Designing a minibinder against HycA

A loop tyrosine, offering both a ring to pack against and a hydroxyl to hydrogen bond with, marks this site on the formate hydrogenlyase regulatory protein HycA from Actinomadura. All structures and outcomes here are computed, and none has been tested by experiment.

Target sequence: MRASSFIPHMFRILERSAEGLRGDYSAAMAVPDVIPIKHDPGYHTDTIGRCRDGQFFGSVTGVYPKDYKVGPDWQRQMRWYAVLHSFDVEGFHSGSKIWLAGTNRQGARDATQRAEAKLRQWLDDVPDRTYGDVAVRPFQVEVDEIVFGLVVERRRGRRNWAELYPQELGFGPPWDGLYST

Starting minibinder, 92 residues: MEIDLDKIKSKEDLKAFARRLAAEDIPPLEADEIIALLVKLLAESGKLRQMAREITGDEGVDPDEISDDELRALKQKARKELYMIYKKAMAQ

Modelled complex:
């Protein structure tokens, strides 16, 4: 059992990889250059898909500050963002729109509604939008000291995976686009 | 809403937590994030492993033998089930 080191937007440190001549093992440990993500209507990958100029990943996500504390006022610390990542047809990140809609101090209902409305506004401007599966490459941007993006995580002697921040959606073998949280 | 891990000892306590979110009229996006935080804290404290049999319904599960990948799956299962209980309660 490990003591809690609760750090929002955790860094995953690259560990020394296992050496060896195992082709199947080596392929299982490799992170593909292009990471598939399945469309999951109604949950965390609801507003993703393809468009005229490439691919997009939209979301509304709540984020606790780096130093938040669990206690009577913890709910007031949550910040809500509207997020739209854009990618070309090969999955290279081409840009992000990230907008702080507010915090729970203003009321979570209002903050989440503003974020959802902003995301809808951005999605309405995406040409030839079709919701569905995407396949994108890792990328990272930072806004308000929060990492947003799809980041390759490595652990010594273990499988590598890709994690979408700040939601912390994990993608790994068999790289079928299904996430874990 | 207050998270007190010492009060979470059974699956029924988890269900009660989800129903309380609905009773407090917490919006769906916030409720999901609150549930995610609860499940993360339970996983970090070891309590989620202790509840694995109740959550999975598999009496053969040994909490001490749950791999990191299995723990990740357990977190996802718990998070989604609690969210569904919350949604059902909100629909009343």
């Amino acid at each position: 059992m490990r003591a809690s080191s609760f750090i929002p937007h955790m860094f995953r440190i690259l560990e020394r990889s296992a050496e060896g001549l195992r082709g199947d093992y080596s392929a299982a440990m490799a992170v593909p250059d292009v990471i598939p993500i399945k469309h999951d209507p109604g949950y965390h990958t609801d507003t993703i898909g393809r468009c005229r100029d490439g691919q997009f990943f939209g979301s509304v996500t709540g984020v606790y500050p780096k130093d938040y504390k669990v206690g009577p006022d913890w709910q007031r610390q949550m910040r809500w963002y509207a997020v739209l990542h854009s990618f070309d047809v090969e999955g290279f990140h081409s840009g992000s729109k990230i907008w702080l809609a507010g915090t729970n101090r203003q009321g979570a209902r209002d903050a989440t509604q503003r974020a959802e409305a902003k995301l809808r506004q951005w999605l309405d401007d995406v040409p030839d939008r079709t919701y569905g599966d995407v396949a994108v490459r890792p990328f990272q941007v930072e806004v308000d000291e929060i990492v947003f993006g799809l980041v390759v995580e490595r652990r010594r002697g273990r499988r590598n995976w890709a994690e979408l921040y700040p939601q912390e959606l994990g993608f790994g073998p068999p790289w079928d686009g299904l996430y874990s949280t | 809403m207050e998270i007190d891990l010492d009060k979470i000892k059974s699956k029924e306590d988890l269900k009660a937590f989800a129903r309380r979110l609905a009773a407090e009229d917490i919006p769906p996006l916030e409720a999901d994030e609150i549930i995610a935080l609860l499940v993360k804290l339970l996983a970090e404290s070891g309590k989620l492993r202790q509840m694995a049999r109740e959550i999975t319904g598999d009496e053969g599960v040994d909490p001490d033998e749950i791999s990191d990948d299995e723990l990740r799956a357990l977190k996802q299962k718990a998070r989604k089930e609690l969210y569904m209980i919350y949604k059902k309660a909100m629909a009343q």

That tyrosine is target Y43. In the starting model, binder D32 on helix 2 hydrogen bonds to it and to target H44, while binder K80 and Y83 lean on it from helix 4. Helix 2 also sets L29 against target V60, W80, T112 and E116, and I34 and L37 against target W74. Each design is compared with the parent sequence, the best so far, and all substitutions are in the binder.

1. E44D/Q50N ranks lower than the parent sequence. Each substitution shortens a side chain by one methylene, on helices 2 and 3 respectively. Neither original residue has a steady contact with HycA, yet the binder can no longer be placed with confidence. The contacts do not explain why.

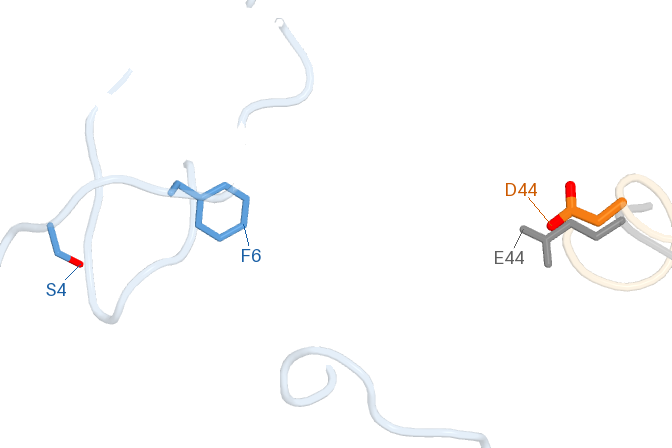
Binder E44D near target S4 and F6, with the old side chain gray, the new one orange and target residues blue. These views use one predicted model apiece and draw its polar contacts as dashes; the text follows the consensus of the predictions, so the two can differ.

2. D25N/D69Y is predicted to destabilize the complex. In the parent sequence, loop residue D25 forms a salt bridge with target R109, and D69 on helix 4 forms one with target R159. The variant has no reliable pose, plausibly because neither replacement offers these arginines a negative charge.

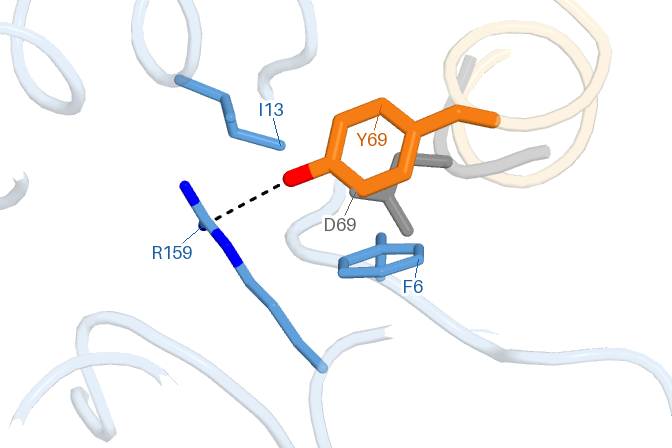
Binder D69Y with target F6, I13 and R159.

3. I3V/D32T/D68P gives a predicted loss. Binder I3 normally rests on target W74, D32 hydrogen bonds to target Y43 and H44, and D68 pairs with target R158. Valine has less reach, threonine lacks the carboxylate, and proline cannot form a salt bridge. Any of these could account for the uncertain docking.

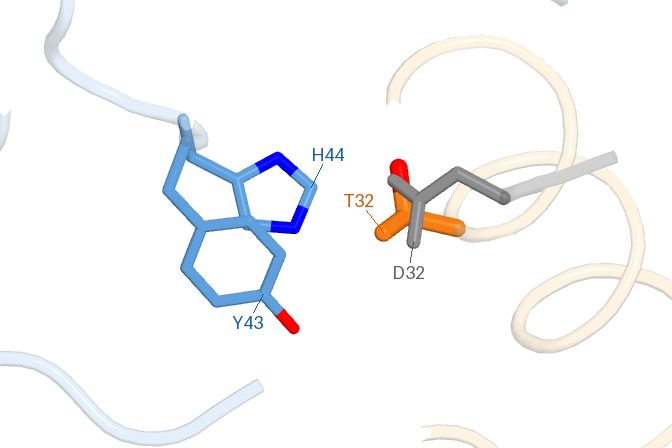
Binder D32T beside target Y43 and H44.

4. D25W/K80L is expected to reduce affinity. Tryptophan puts a bulky neutral ring where aspartate pairs with target R109, and leucine replaces the long, flexible lysine lying against target Y43. No convincing complex emerges, so lost charge pairing and a poorer fit at the tyrosine both remain possible causes.

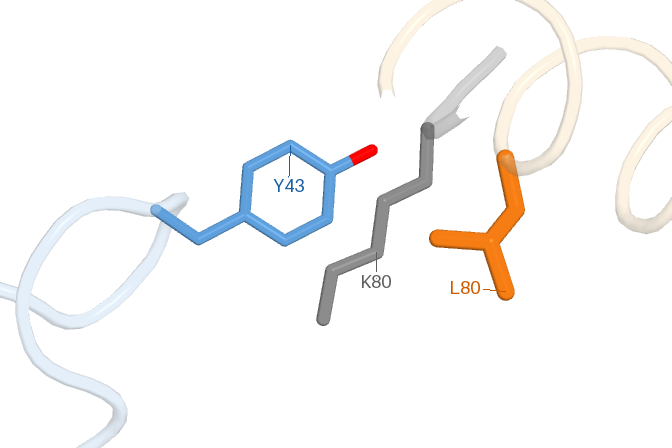
Binder K80L beside target Y43.

5. With I3M/R79Y, the design ranks lower. The branched isoleucine that meets target W74 becomes a more flexible methionine, and the helix 4 arginine against target T181 becomes a rigid aromatic. The modelled placement is too uncertain to show what either new side chain does.

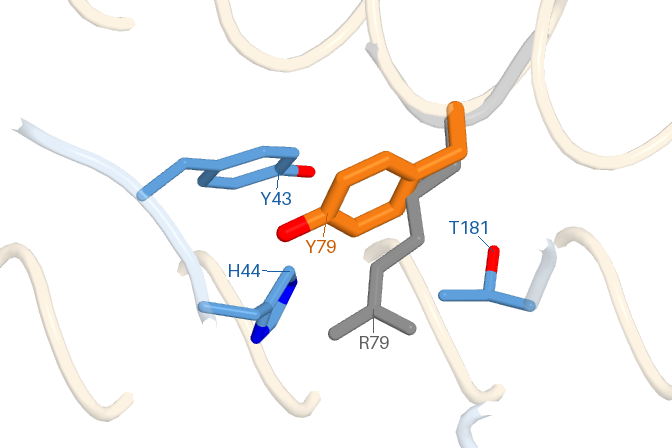
Binder R79Y, laid onto the parent pose, with target Y43, H44 and T181.

6. A predicted loss follows from E30S/D69N. Binder E30 reaches from helix 2 to lie against target W80 and A108 and hydrogen bond with N104, a span serine probably cannot cover. Asparagine at 69 keeps the size of aspartate but gives up the charge facing target R159. The binder finds no dependable pose.

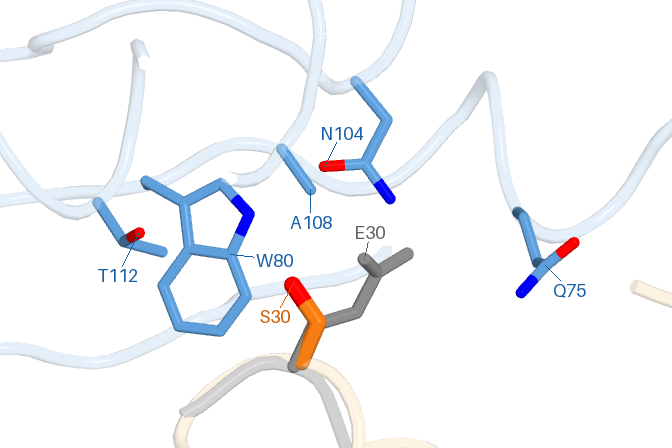
Binder E30S, laid onto the parent pose, with target Q75, W80, N104, A108 and T112.

7. P27Y/D32N/R79H is predicted to destabilize the complex. The loop proline against target A108 and R109 grows into a large ring, the carboxylate at target Y43 and H44 becomes an amide, and the side chain on target T181 shortens. With no trustworthy pose, their effects cannot be separated.

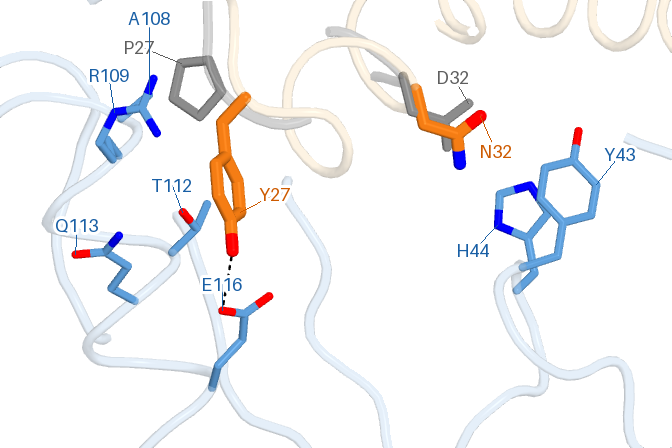
Binder P27Y and D32N among target residues including Y43, H44, A108 and R109.

8. L37Q/R79Y ranks about level with the parent sequence, which is retained. The binder docks differently: Q37 has no steady contact where leucine meets target Y64, Y68 and W74, and binder Y79 lies on target Y43 where arginine meets T181. The new aromatic contact may offset the lost hydrophobic packing. R79Y, also present in design 5, is evidently tolerable in this combination.

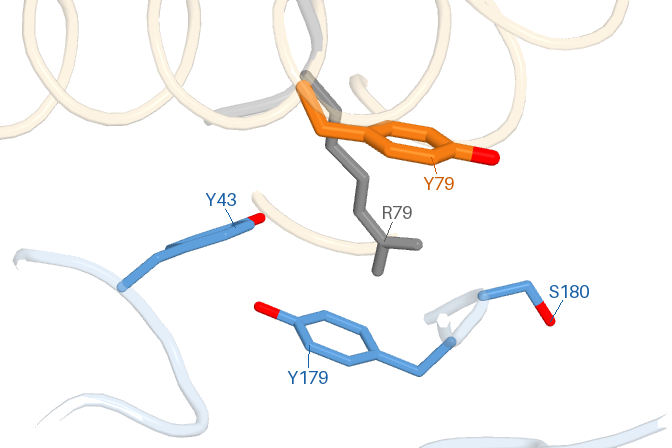
Binder R79Y with target Y43, Y179 and S180, the old binder laid onto the new pose.

9. D69S/Y83F ranks lower. Serine cannot keep the salt bridge to target R159, while phenylalanine preserves the ring that meets target Y43 but drops its hydroxyl. The docking becomes uncertain. Loss of the charge at 69 is shared with designs 2 and 6, which is suggestive, though none of them isolates it.

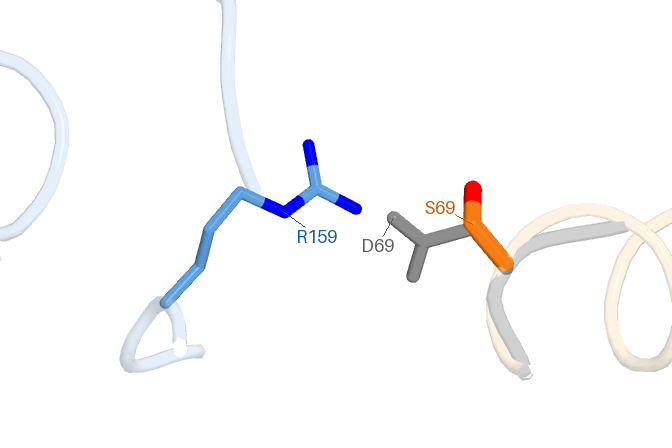
Binder D69S, laid onto the parent pose, with target R159.

10. Reduced affinity is expected for I3V/E30A/D69G. All three trim interface side chains: I3 at target W74, E30 at target W80, A108 and N104, and D69 at target R159. Glycine may also loosen helix 4. The combined loss of packing and polar partners could explain why no clear pose is found.

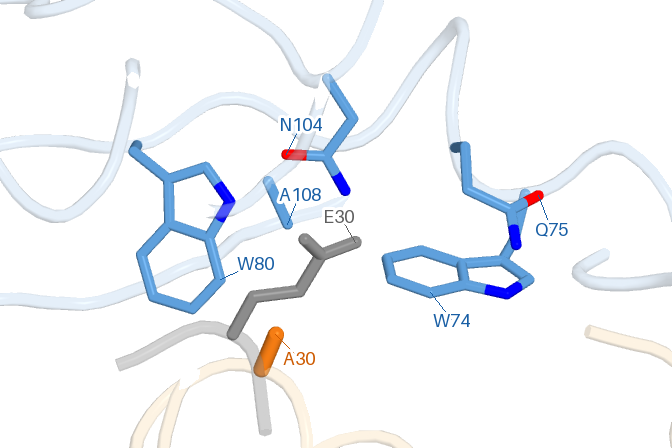
Binder E30A with target W74, Q75, W80, N104 and A108.

11. I34V/Q50W/K75L comes out as a predicted loss. Binder I34 sits against target W74 and Q75, whereas Q50 has no steady partner and K75 only grazes target T181. Shortening I34 is the most direct explanation, but the variant cannot be placed reliably, and the two new hydrophobic residues might instead disturb the binder itself.

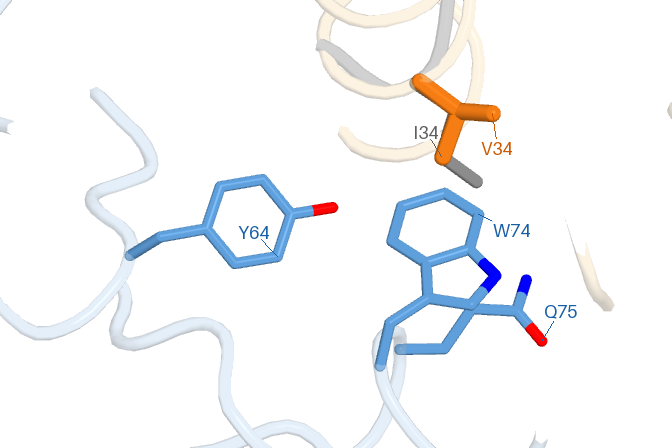
Binder I34V, laid onto the parent pose, with target Y64, W74 and Q75.

12. P27D/L37I ranks higher and becomes the parent sequence. In a shifted pose, binder D27 stays against target R109, trades A108 for T112, and hydrogen bonds to that threonine. Binder I37 keeps target W74 but leaves Y64 and Y68, and binder I34 loses its contact with W74. Since aromatic packing thins, the gain plausibly comes from a small acceptor beside a hydroxyl and an arginine, although the two substitutions are not tested apart.

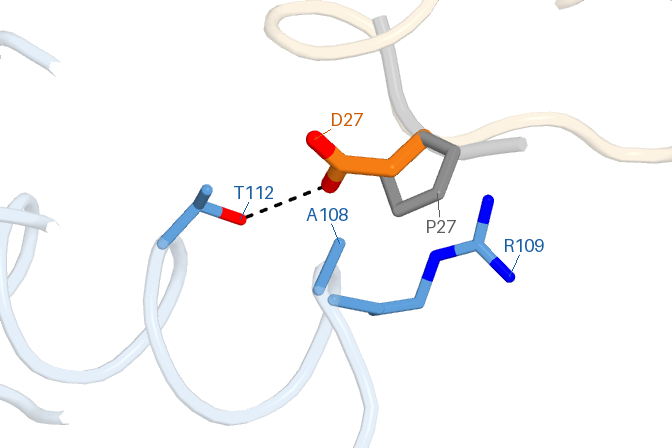
Binder P27D with target A108, R109 and T112.

13. I37F/V61I/Q76H brings a large predicted gain, and all three are carried forward. On helix 4, H76 keeps the hydrogen bonds that glutamine makes to target T181, adds one to the backbone of Y179, and nestles against Y179, S180 and T181. A flat, polar imidazole seems well suited to this end of the target chain. Binder F37 reaches target V70 as well as W74, and as the pose shifts, binder R72 gains a salt bridge with target E163. Loop position 61 makes no steady contact before or after. The credit belongs to the set.

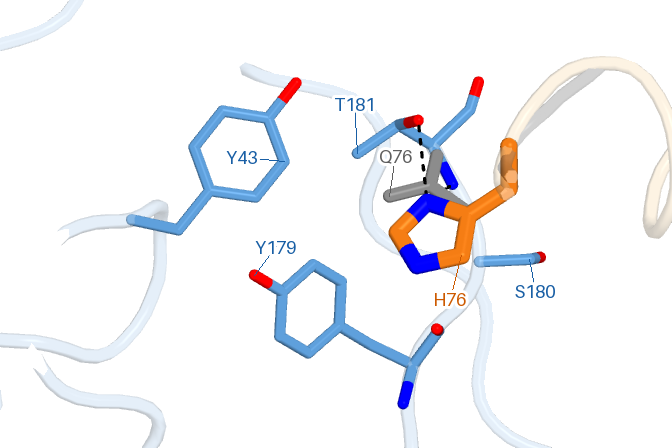
Binder Q76H with target Y43, Y179, S180 and T181, the old binder laid onto the new pose.

14. L74A/K77E ranks far lower than the new parent sequence. Neither helix 4 residue has a steady target contact, so the interface offers no direct reason for the loss of a defined pose. Perhaps the leucine supports the binder's fold, or the charge reversal upsets its local electrostatics.

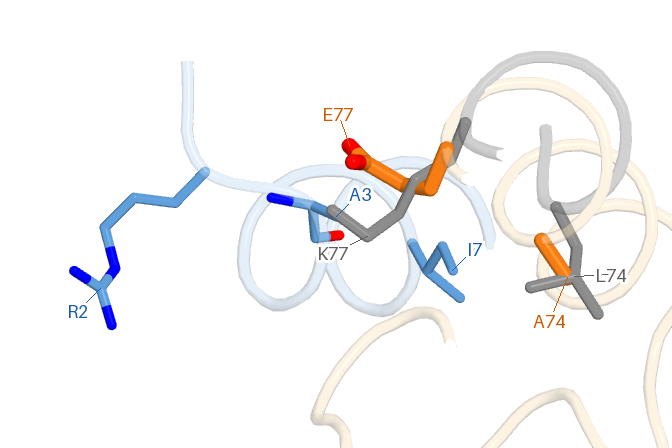
Binder L74A and K77E, laid onto the parent pose, with target R2, A3 and I7.

15. K40R/E70D is expected to reduce affinity sharply. Binder E70 on helix 4 lies against target I7 and F11, and the shorter aspartate retains only I7. On helix 2, R40 merely brushes target Y64, where lysine has no steady contact. The pose shifts, and binder R72 stops packing against target S180. Both substitutions conserve charge, so side-chain length and shape probably matter here.

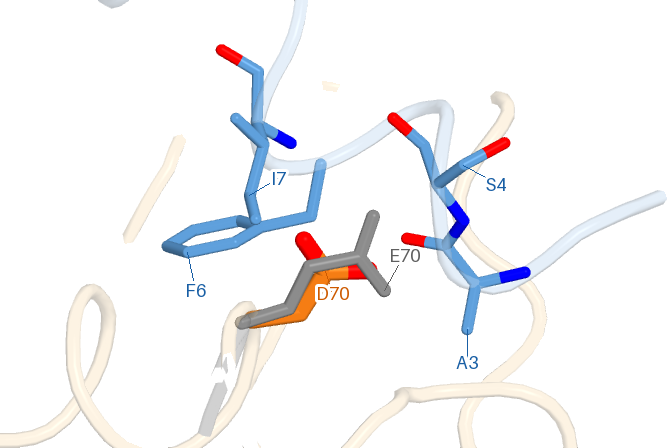
Binder E70D with target A3, S4, F6 and I7, the old binder laid onto the new pose.

16. A36G/M84F is predicted to stabilize the complex, and both join the parent sequence. Methionine 84 on helix 4 touches target Y43, and phenylalanine covers G42 as well, perhaps because a flat ring can lie close to a glycine backbone. Position 36 on helix 2 has no steady contact either way, though it may influence the shift in pose. Binder E30 leaves target A108 and hydrogen bonds to N104, and both E30 and I34 settle against target Q75. Binder R72 gives up target W161 and the E163 salt bridge, which therefore looks dispensable.

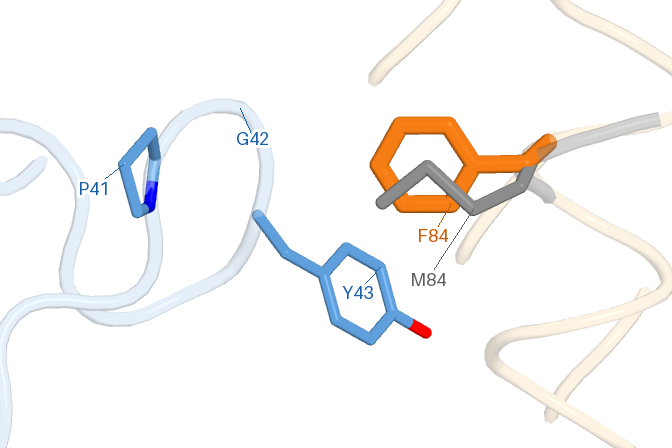
Binder M84F with target P41, G42 and Y43.

17. L29A/R72S/Y83E produces a large predicted loss. Alanine removes most of the side chain lodged among target V60, W80, T112 and E116. Serine is probably too short to reproduce the arginine's hydrogen bond and packing at target S180, and glutamate puts a charge where a ring meets target Y43. No credible pose remains, and any of the three could be responsible.

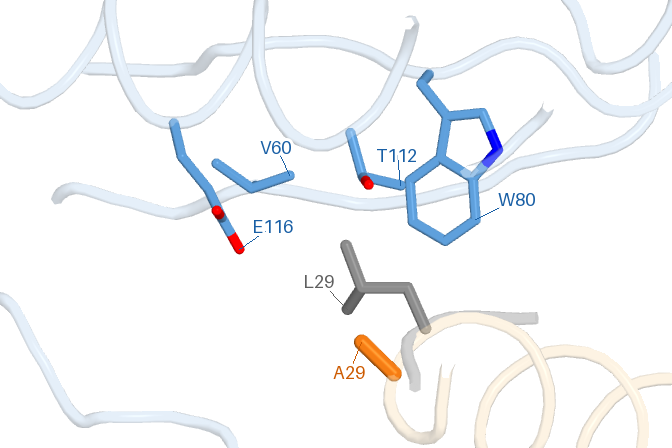
Binder L29A with target V60, W80, T112 and E116.

The best overall is design 16, which ranks far higher than the start and has a confidently predicted interface. Relative to the starting sequence, it carries P27D/A36G/L37F/V61I/Q76H/M84F.

Final sequence: MEIDLDKIKSKEDLKAFARRLAAEDIDPLEADEIIGFLVKLLAESGKLRQMAREITGDEGIDPDEISDDELRALKHKARKELYFIYKKAMAQ

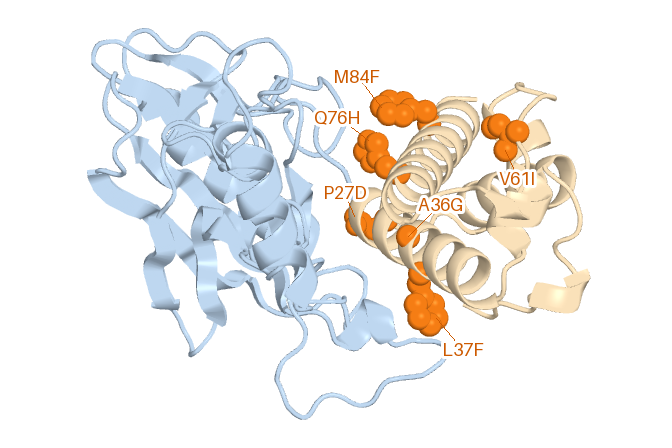
The final complex, with HycA pale blue, the binder pale orange and the side chains that differ from the start as orange spheres.

The predictions favor a binder that surrounds target Y43 and also holds the end of the target chain. Around the tyrosine, that means an aspartate at 32 to hydrogen bond with Y43 and H44, aromatic rings at 83 and 84, and long basic side chains at 79 and 80. In the final model, binder R79 hydrogen bonds to Y43, and K80 pairs with target D40. At target Y179 to T181, the favored arrangement is a histidine at 76 that both packs and hydrogen bonds, with binder R72 alongside on S180.

Along helix 2, the models favor hydrophobic side chains: leucine at 29 against target V60 and W80, isoleucine at 34 against Q75, and phenylalanine at 37 against W74. Acidic residues complete that face, with binder D27 in the preceding loop bonding to target T112, E30 bonding to target N104, and E33 resting on target M78.

The predictions disfavor combinations that shorten binder L29, E30 or I34, or remove the charge of D32 and, in the starting pose, of D25 or D69. They also argue for caution with conservative swaps such as K40R/E70D and with positions lacking steady contacts, such as 74 and 77. Every design changes several residues together, so each single-position preference remains an inference.